Nanobody variants against a TrmB regulator from Metallosphaera

A protein surface that mixes charged and nonpolar groups poses a chemical problem: covering it strips water from both, and any charge that becomes buried needs a new partner. The site considered here, on the transcriptional regulator TrmB from Metallosphaera, is such a surface. It is mostly helical, with a short stretch of loop, and carries arginine, lysine and glutamate alongside tryptophan and smaller uncharged residues.

Target sequence: MDQITQTNYNTADRVAAKLVRCIYGLSPTTTEVLWRLWTSEKPITVEELIPLIGVPKVSLSLSLKRLYELGLVERRQRRSGTIKRGKGRFQFEYYVNKSKLLERFWNDMEEAYRKLTVDLAINRD

Starting nanobody: QLQLVESGGGLVQAGGSMRLSCAASRNIEDNSVGWHRQAPGKQRELVAKIRGEDTNYADSVKGRFTISRDNTKNTVYLQMNSLKVEDTAVYYCAAFDFFSFRDYWGQGTQVTVSS

The two are predicted to dock like this:
Amino acid sequence: MDQITQTNYNTADRVAAKLVRCIYGLSPTTTEVLWRLWTSEKPITVEELIPLIGVPKVSLSLSLKRLYELGLVERRQRRSGTIKRGKGRFQFEYYVNKSKLLERFWNDMEEAYRKLTVDLAINRD
Amino acid sequence: QLQLVESGGGLVQAGGSMRLSCAASRNIEDNSVGWHRQAPGKQRELVAKIRGEDTNYADSVKGRFTISRDNTKNTVYLQMNSLKVEDTAVYYCAAFDFFSFRDYWGQGTQVTVSS
Repeated sequence: MDQITQTNYNTADRVAAKLVRCIYGLSPTTTEVLWRLWTSEKPITVEELIPLIGVPKVSLSLSLKRLYELGLVERRQRRSGTIKRGKGRFQFEYYVNKSKLLERFWNDMEEAYRKLTVDLAINRD
Repeated sequence: QLQLVESGGGLVQAGGSMRLSCAASRNIEDNSVGWHRQAPGKQRELVAKIRGEDTNYADSVKGRFTISRDNTKNTVYLQMNSLKVEDTAVYYCAAFDFFSFRDYWGQGTQVTVSS
């Protein structure tokens, strides 16, 4: 039971991950950023993502900006108490609210399906 | 389950070249694949990464190392040219699988650059 349940869960996550990439037109780098945030148990800063992603900071920041503007990730200012020097006081940390992401994804999928069935059905007639 | 096996390491003189191979147990075209290295007493560091057609390199190896992929052989390569003593490390192949949300690591291959 546990192995079958775990396998089915992972399979569903895999399908959703692929569809999210396709629906939102994410680059390979931006896709990895999203899923690293998805799997993380804690919010992550740009600096913490650099060693995982392996791209220049500017490129990583653009991926995060894209994800944030799409509404796929959230951010908050990291508390100054976690910053040992004042220089890092304006650091954002990023995270995925999984329930919000899934709700947003399903709403966008439903809307896409509705538009495709209307437009494509008319064209097929 | 993804399995990764590195090969191609060994001893080489400074200024020389070496090619590492990372053979995967299945197709990895949709994976983010990278080479990492760990020198004695140092933290493991990302050296090169390939995602689709995009490649990225650590500053310390740009212009000397090239990552590439042959999807027909499920293999990722690291061509290392103009090797320096400071390139001496255990080199690990790693892949992040977008389908399982897991990192998979090889066992590593030793590269030793003698002066």

Residues are numbered sequentially along each chain, not by an antibody scheme. All structures and effects on binding described here come from computation rather than experiment.

The starting nanobody uses all three binding loops, CDR1 to CDR3. Its Ser32, Lys49 and Arg51 converge on target Glu32, while its Asn56 lies against the target loop. CDR3 supplies Phe96, Phe98, Phe99 and Phe101, along with Asp103, which pairs with target Arg36. Each design is compared with the current lead, initially this starting sequence, and a mutation is carried forward only if it ranks better.

1. Mutating Arg51 to Phe in CDR2 is predicted to destabilize the complex. The arginine forms a salt bridge with target Glu32 and hydrogen bonds to target Thr29 and the Ile53 backbone. A rigid, nonpolar ring can supply none of these and may fit poorly, although the variant yields no reliable pose to confirm this.

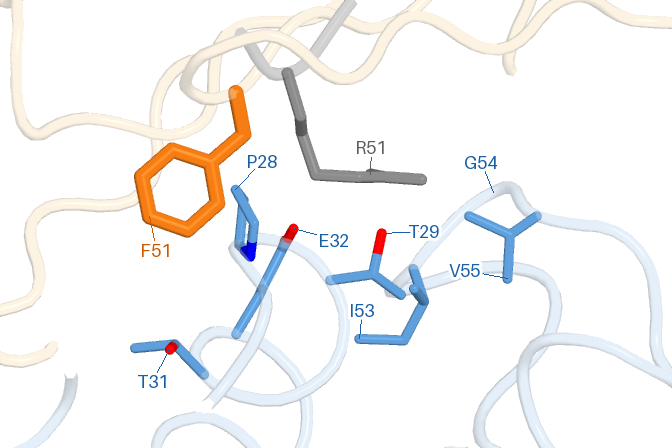
Arg51 to Phe, with the old side chain in gray, the new one in orange and target residues, including Thr29, Glu32 and Ile53, in blue. In every panel, a dashed line is a polar contact in that particular model; the description keeps to bonds found in a majority of the models.

2. Phe96 to Glu, in CDR3, ranks far worse. The phenylalanine rests against Glu32, Trp35 and Arg36 on a target helix. The variant cannot be placed with confidence, but a likely explanation is that it gives up this packing while bringing a negative charge close to target Glu32.

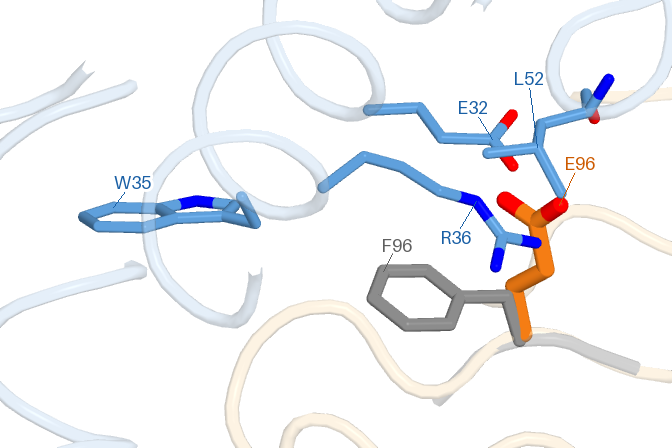
Phe96 to Glu, with the variant laid onto the earlier pose beside target Glu32, Trp35, Arg36 and Leu52.

3. Phe101 to Tyr, also in CDR3, leaves the ranking essentially unchanged. The original ring touches target Asp13, Ala17, Trp35, Trp38 and Thr39. Tyrosine stays against Trp38 and Thr39 and adds a hydrogen bond to Trp38, which may offset the reduced packing. The current lead keeps phenylalanine.

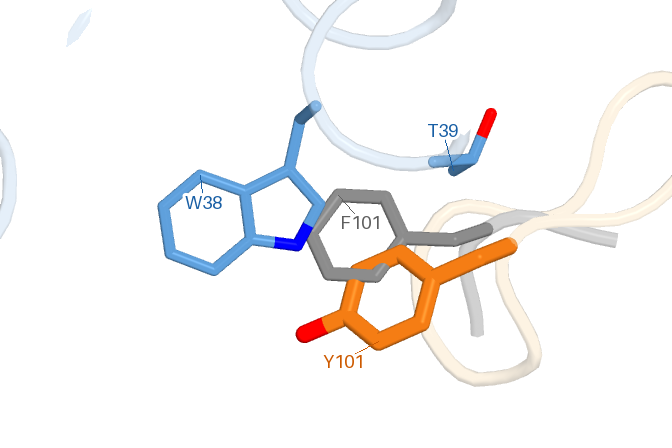
Phe101 to Tyr, with the old binder laid onto the new pose near target Trp38 and Thr39.

4. With Arg51 to Gly, predicted binding is much weaker. Removing the side chain eliminates the groups that bond to target Thr29, Glu32 and Ile53 and lean on Pro28, and no dependable pose emerges. Glycine also frees the backbone, so a loosened CDR2 could contribute.

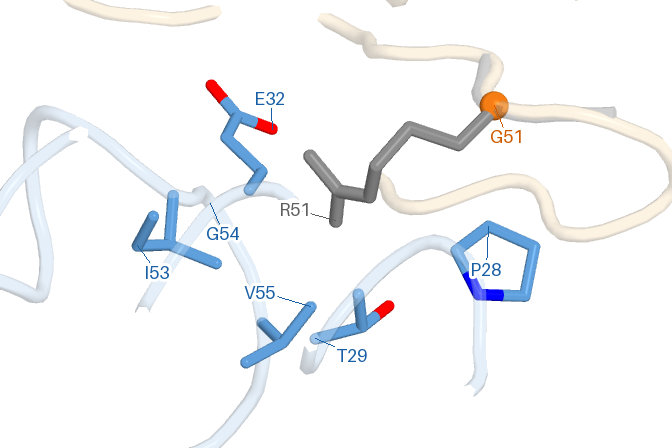
Arg51 to Gly, superimposed on the earlier pose with target residues including Pro28, Thr29, Glu32 and Ile53.

5. The design with Phe98 to Glu in CDR3 is far inferior by the score. The ring lies against target Thr31 and Glu32, whereas the variant's placement is uncertain. As at binder position 96, replacing a broad nonpolar surface with a carboxylate next to a target glutamate is plausibly costly.

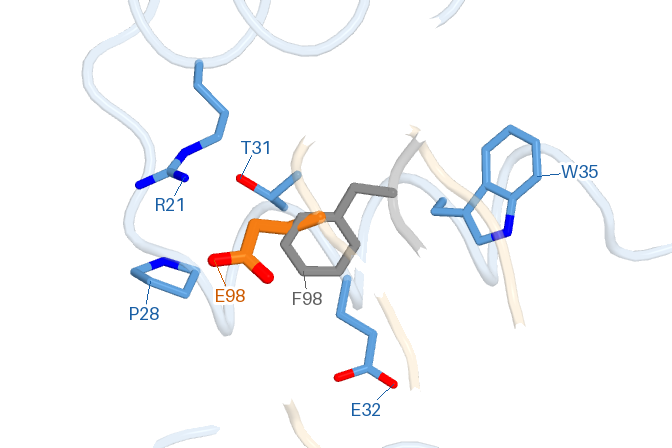
Phe98 to Glu, shown with target Arg21, Pro28, Thr31, Glu32 and Trp35.

6. Phe99 to Asp, in CDR3, is predicted to stabilize the complex. The phenylalanine sits against target Arg14 and Lys18, while the aspartate hydrogen bonds to Lys18 through its backbone. An acid probably suits these positive neighbors, but the pose also shifts, so the gain may be distributed. Binder Phe98 reaches target Pro28, the Phe101 backbone bonds to target Arg14, and Lys49 moves away from the like charge of target Arg36 and replaces Arg51 in bonding to the target Ile53 backbone. This design becomes the current lead.

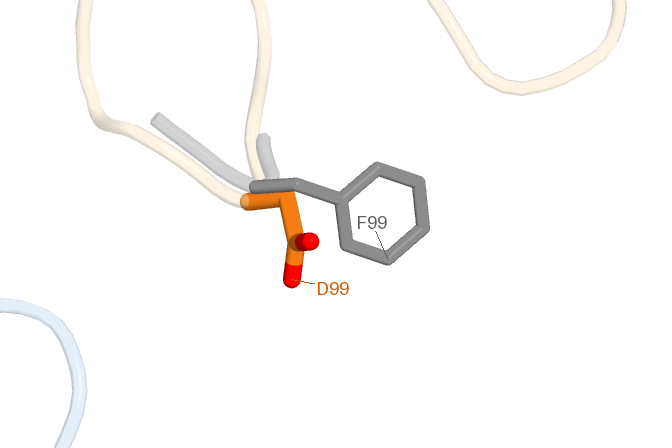
Phe99 to Asp, with the old binder laid onto the new pose and no target residue near enough to draw.

7. Ser100 to Gln, the next position in CDR3, ranks better. Serine only grazes target Arg14. Glutamine hydrogen bonds to target Lys18, which gives up its bond to the binder's Asp99 backbone. The longer reach of the amide side chain may offer that lysine a better placed partner. Gln100 joins Asp99 in the current lead.

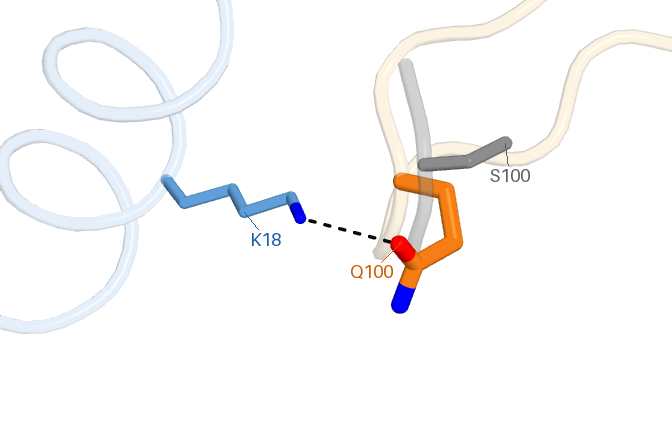
Ser100 to Gln beside target Lys18.

8. Changing Arg51 to Val makes predicted binding stronger. In the lead's model, arginine bonds to target Thr29, Glu32 and, once again, the Ile53 backbone, while valine merely brushes Pro28 and Thr29. Binder Asn56 trades target Gly54 for Pro56, and Lys49 loses a bond to the target Leu52 backbone. These contacts do not explain the gain. Perhaps a compact, branched residue supports CDR2 without the bulk of phenylalanine or the flexibility of glycine, though those were tried before CDR3 changed. Val51 is carried forward with Asp99 and Gln100.

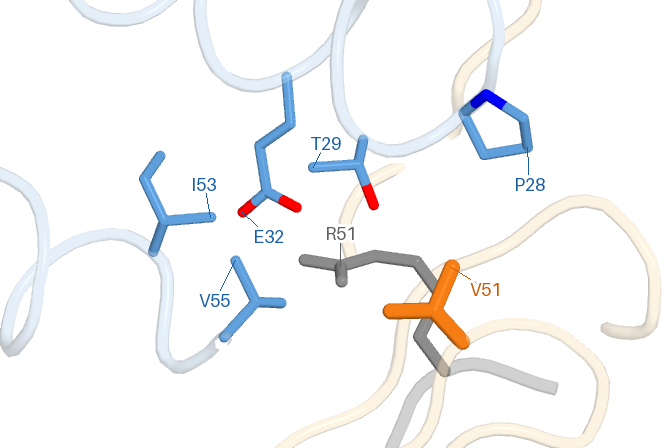
Arg51 to Val, shown with target Pro28, Thr29, Glu32, Ile53 and Val55.

9. Phe101 to Glu is predicted to destabilize the complex severely. In the current lead, the ring nestles among target Arg14, Ala17, Lys18, Arg21, Thr31 and Trp35. The variant has no trustworthy pose. Positive neighbors might seem to invite an acid, but arginine and lysine also have long hydrocarbon stems, which here probably help form a seat for a ring.

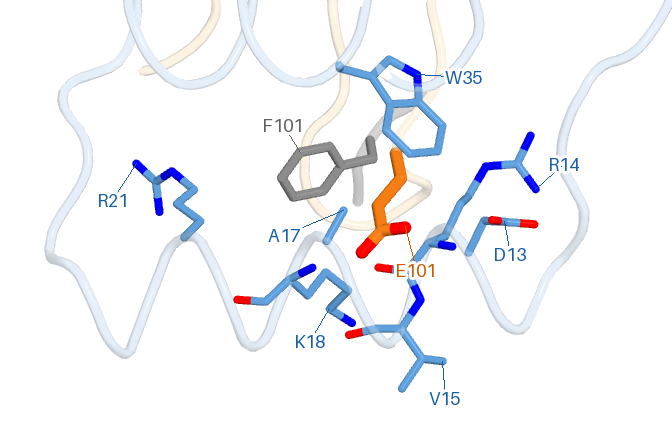
Phe101 to Glu, overlaid on the earlier pose with target residues including Arg14, Ala17, Lys18, Arg21 and Trp35.

10. Asn31 to Asp, in CDR1, ranks about level with the current lead. Neither residue makes a lasting contact with the target, which is consistent with the neutral result. Elsewhere, binder Phe98 gains contact with target Glu32, while Asn56 leaves target Pro56 and Asp99 loses a salt bridge that it makes in the lead with target Arg21. The mutation is not kept.

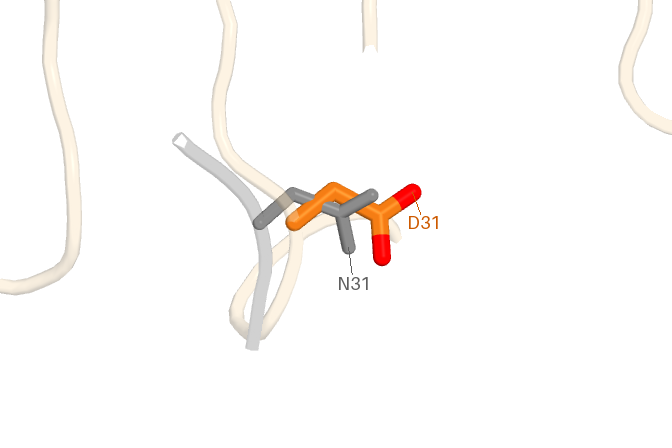
Asn31 to Asp, with no target residue close enough to be shown.

11. Lys49 to His, in CDR2, is far inferior by the score. Lysine forms a salt bridge with target Glu32, bonds to the Ile53 backbone and touches Gly54. Histidine bonds to the backbones of both Ile53 and Gly54, but the salt bridge is gone. Being shorter and mostly neutral, it presumably cannot balance Glu32, which no longer has an arginine at binder position 51 to pair with.

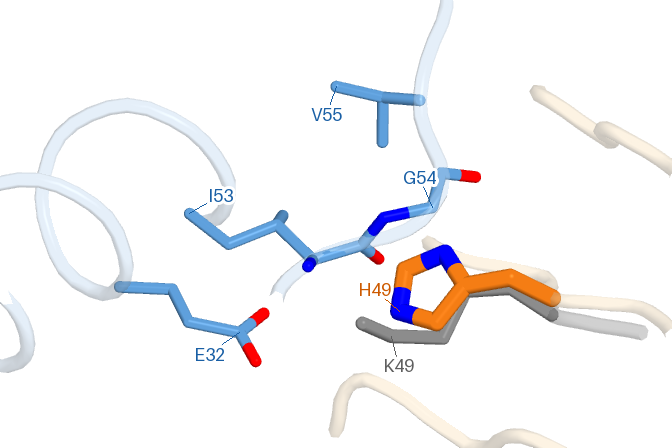
Lys49 to His near target Glu32, Ile53, Gly54 and Val55.

12. Predicted binding is weaker with Phe101 to Leu. Leucine touches target Trp35 and Thr39 but gives up the ring's contacts with Arg14, Ala17, Lys18, Arg21 and Thr31. The pose shifts, bringing binder Asp54 into hydrogen bonds with target Thr29 and taking Phe98 off target Pro28. Nonpolar character alone seems to replace only part of what a flat aromatic ring provides.

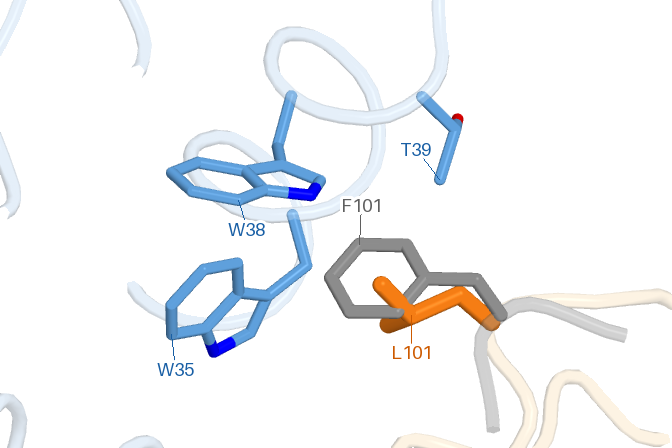
Phe101 to Leu, with the old binder laid onto the new pose beside target Trp35, Trp38 and Thr39.

13. Lys49 to Ser ranks far worse. Serine touches target Gly54 and bonds to its backbone, but offers no charge to Glu32. Both histidine and serine keep a hydrogen bond to this stretch of backbone and both fare badly, which points to the salt bridge as lysine's main contribution.

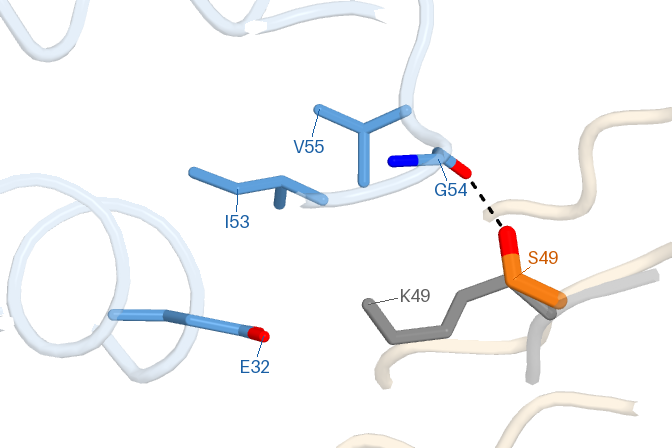
Lys49 to Ser, shown with target Glu32, Ile53, Gly54 and Val55.

14. Phe101 to Asn is predicted to destabilize the complex greatly. In place of the ring's broad packing, the small polar amide touches only target Thr39. In the shifted pose, binder Asp30 gains a salt bridge with target Lys18, but Lys49 loses its bond to target Ile53 and approaches the like charge of target Arg36. The new ion pair apparently cannot repay these losses.

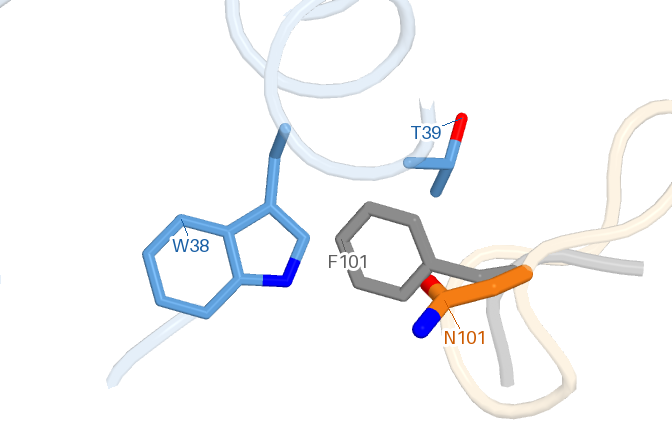
Phe101 to Asn, with the old binder superimposed on the new pose near target Trp38 and Thr39.

15. With Phe101 to Pro, predicted binding is much weaker. Proline contacts target Trp35 and Thr39, as leucine does, while the pose shifts and binder Asp99 loses its salt bridge to target Arg21. Proline also restricts the backbone and has no amide hydrogen, so a distorted CDR3 may add to the cost of losing the aromatic ring.

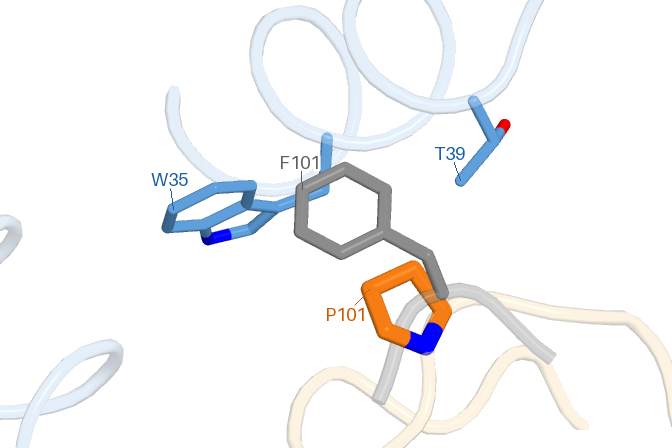
Phe101 to Pro, with the old binder laid onto the new pose beside target Trp35 and Thr39.

16. Asn56 to Arg, in CDR2, is inferior by the score. Asparagine lies against Val55 and Pro56 of the target loop. Arginine lies against Gly54 and Val55 instead, and the salt bridge between binder Asp99 and target Arg21 disappears. This uncharged stretch probably has little to offer a long, positive side chain.

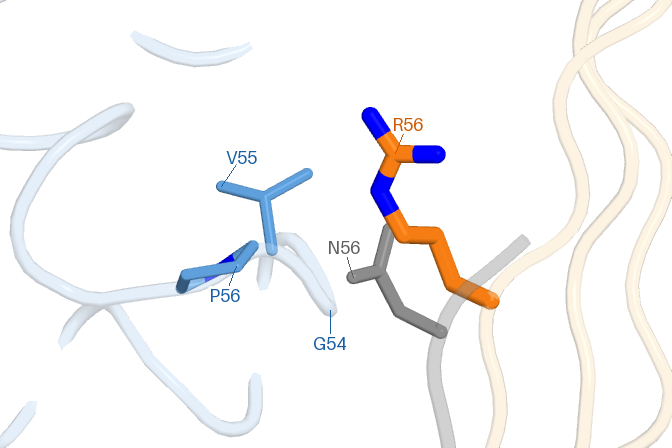
Asn56 to Arg alongside target Gly54, Val55 and Pro56.

17. Asp103 to Leu, in CDR3, ranks far worse. A salt bridge with target Arg36 is exchanged for nonpolar contact with Trp35. Binder Phe101 also moves toward target Leu34 and Trp38, losing Lys18, Arg21 and its backbone bond to Arg14. The aspartate may therefore both balance a charge and hold CDR3 in position.

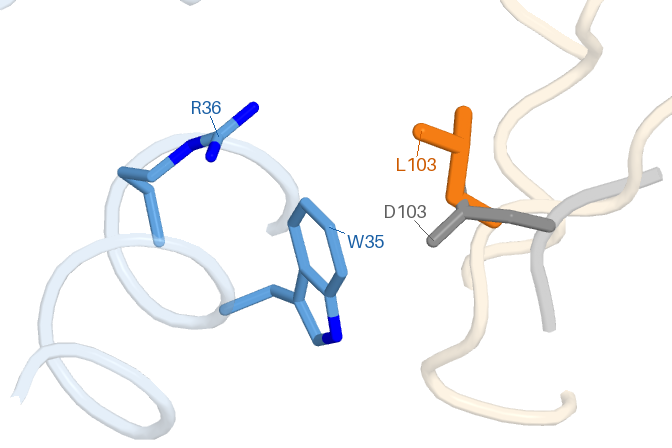
Asp103 to Leu next to target Trp35 and Arg36.

The best design overall is design 8, which combines Arg51 to Val, Phe99 to Asp and Ser100 to Gln. It ranks far better than the start, and its interface is predicted with moderate confidence.

Final sequence: QLQLVESGGGLVQAGGSMRLSCAASRNIEDNSVGWHRQAPGKQRELVAKIVGEDTNYADSVKGRFTISRDNTKNTVYLQMNSLKVEDTAVYYCAAFDFDQFRDYWGQGTQVTVSS

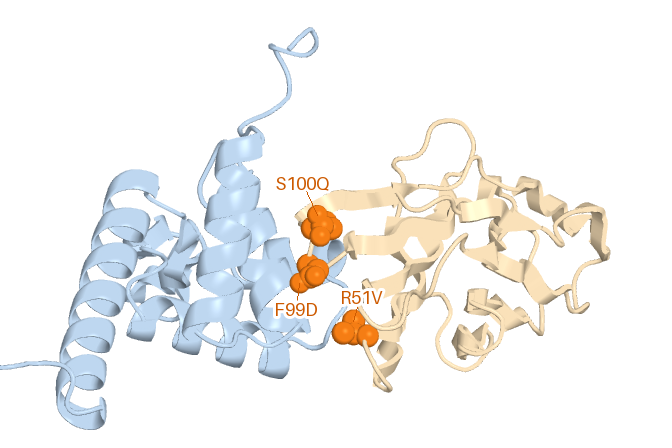
The whole final complex, with the target in pale blue, the binder in pale orange and the side chains that differ from the start as orange spheres.

Against this target, the predictions favor an aromatic CDR3 flanked by matched charges. Binder Phe96 covers target Glu32 and Trp35, Phe98 covers target Pro28 and Thr31, and Phe101 sits between target Trp35 and the basic helix running from Arg14 to Arg21. Glutamate is strongly disfavored at all three positions. At 101, tyrosine is tolerated in the starting background, whereas in the final one leucine is worse and asparagine and proline are far worse.

Around these rings, the predictions favor lysine at binder position 49 for target Glu32 and aspartate at 103 for target Arg36, and the uncharged replacements tried at either are very costly. They also prefer aspartate at 99 facing target Arg21, glutamine at 100 near target Lys18, and asparagine over arginine at 56. At 51, compact valine is favored, while phenylalanine and glycine rank below arginine in the starting background. Above all, the modelled interface argues against trading a well-packed ring for a charge, or the salt bridges of binder Lys49 and Asp103 for neutral contacts.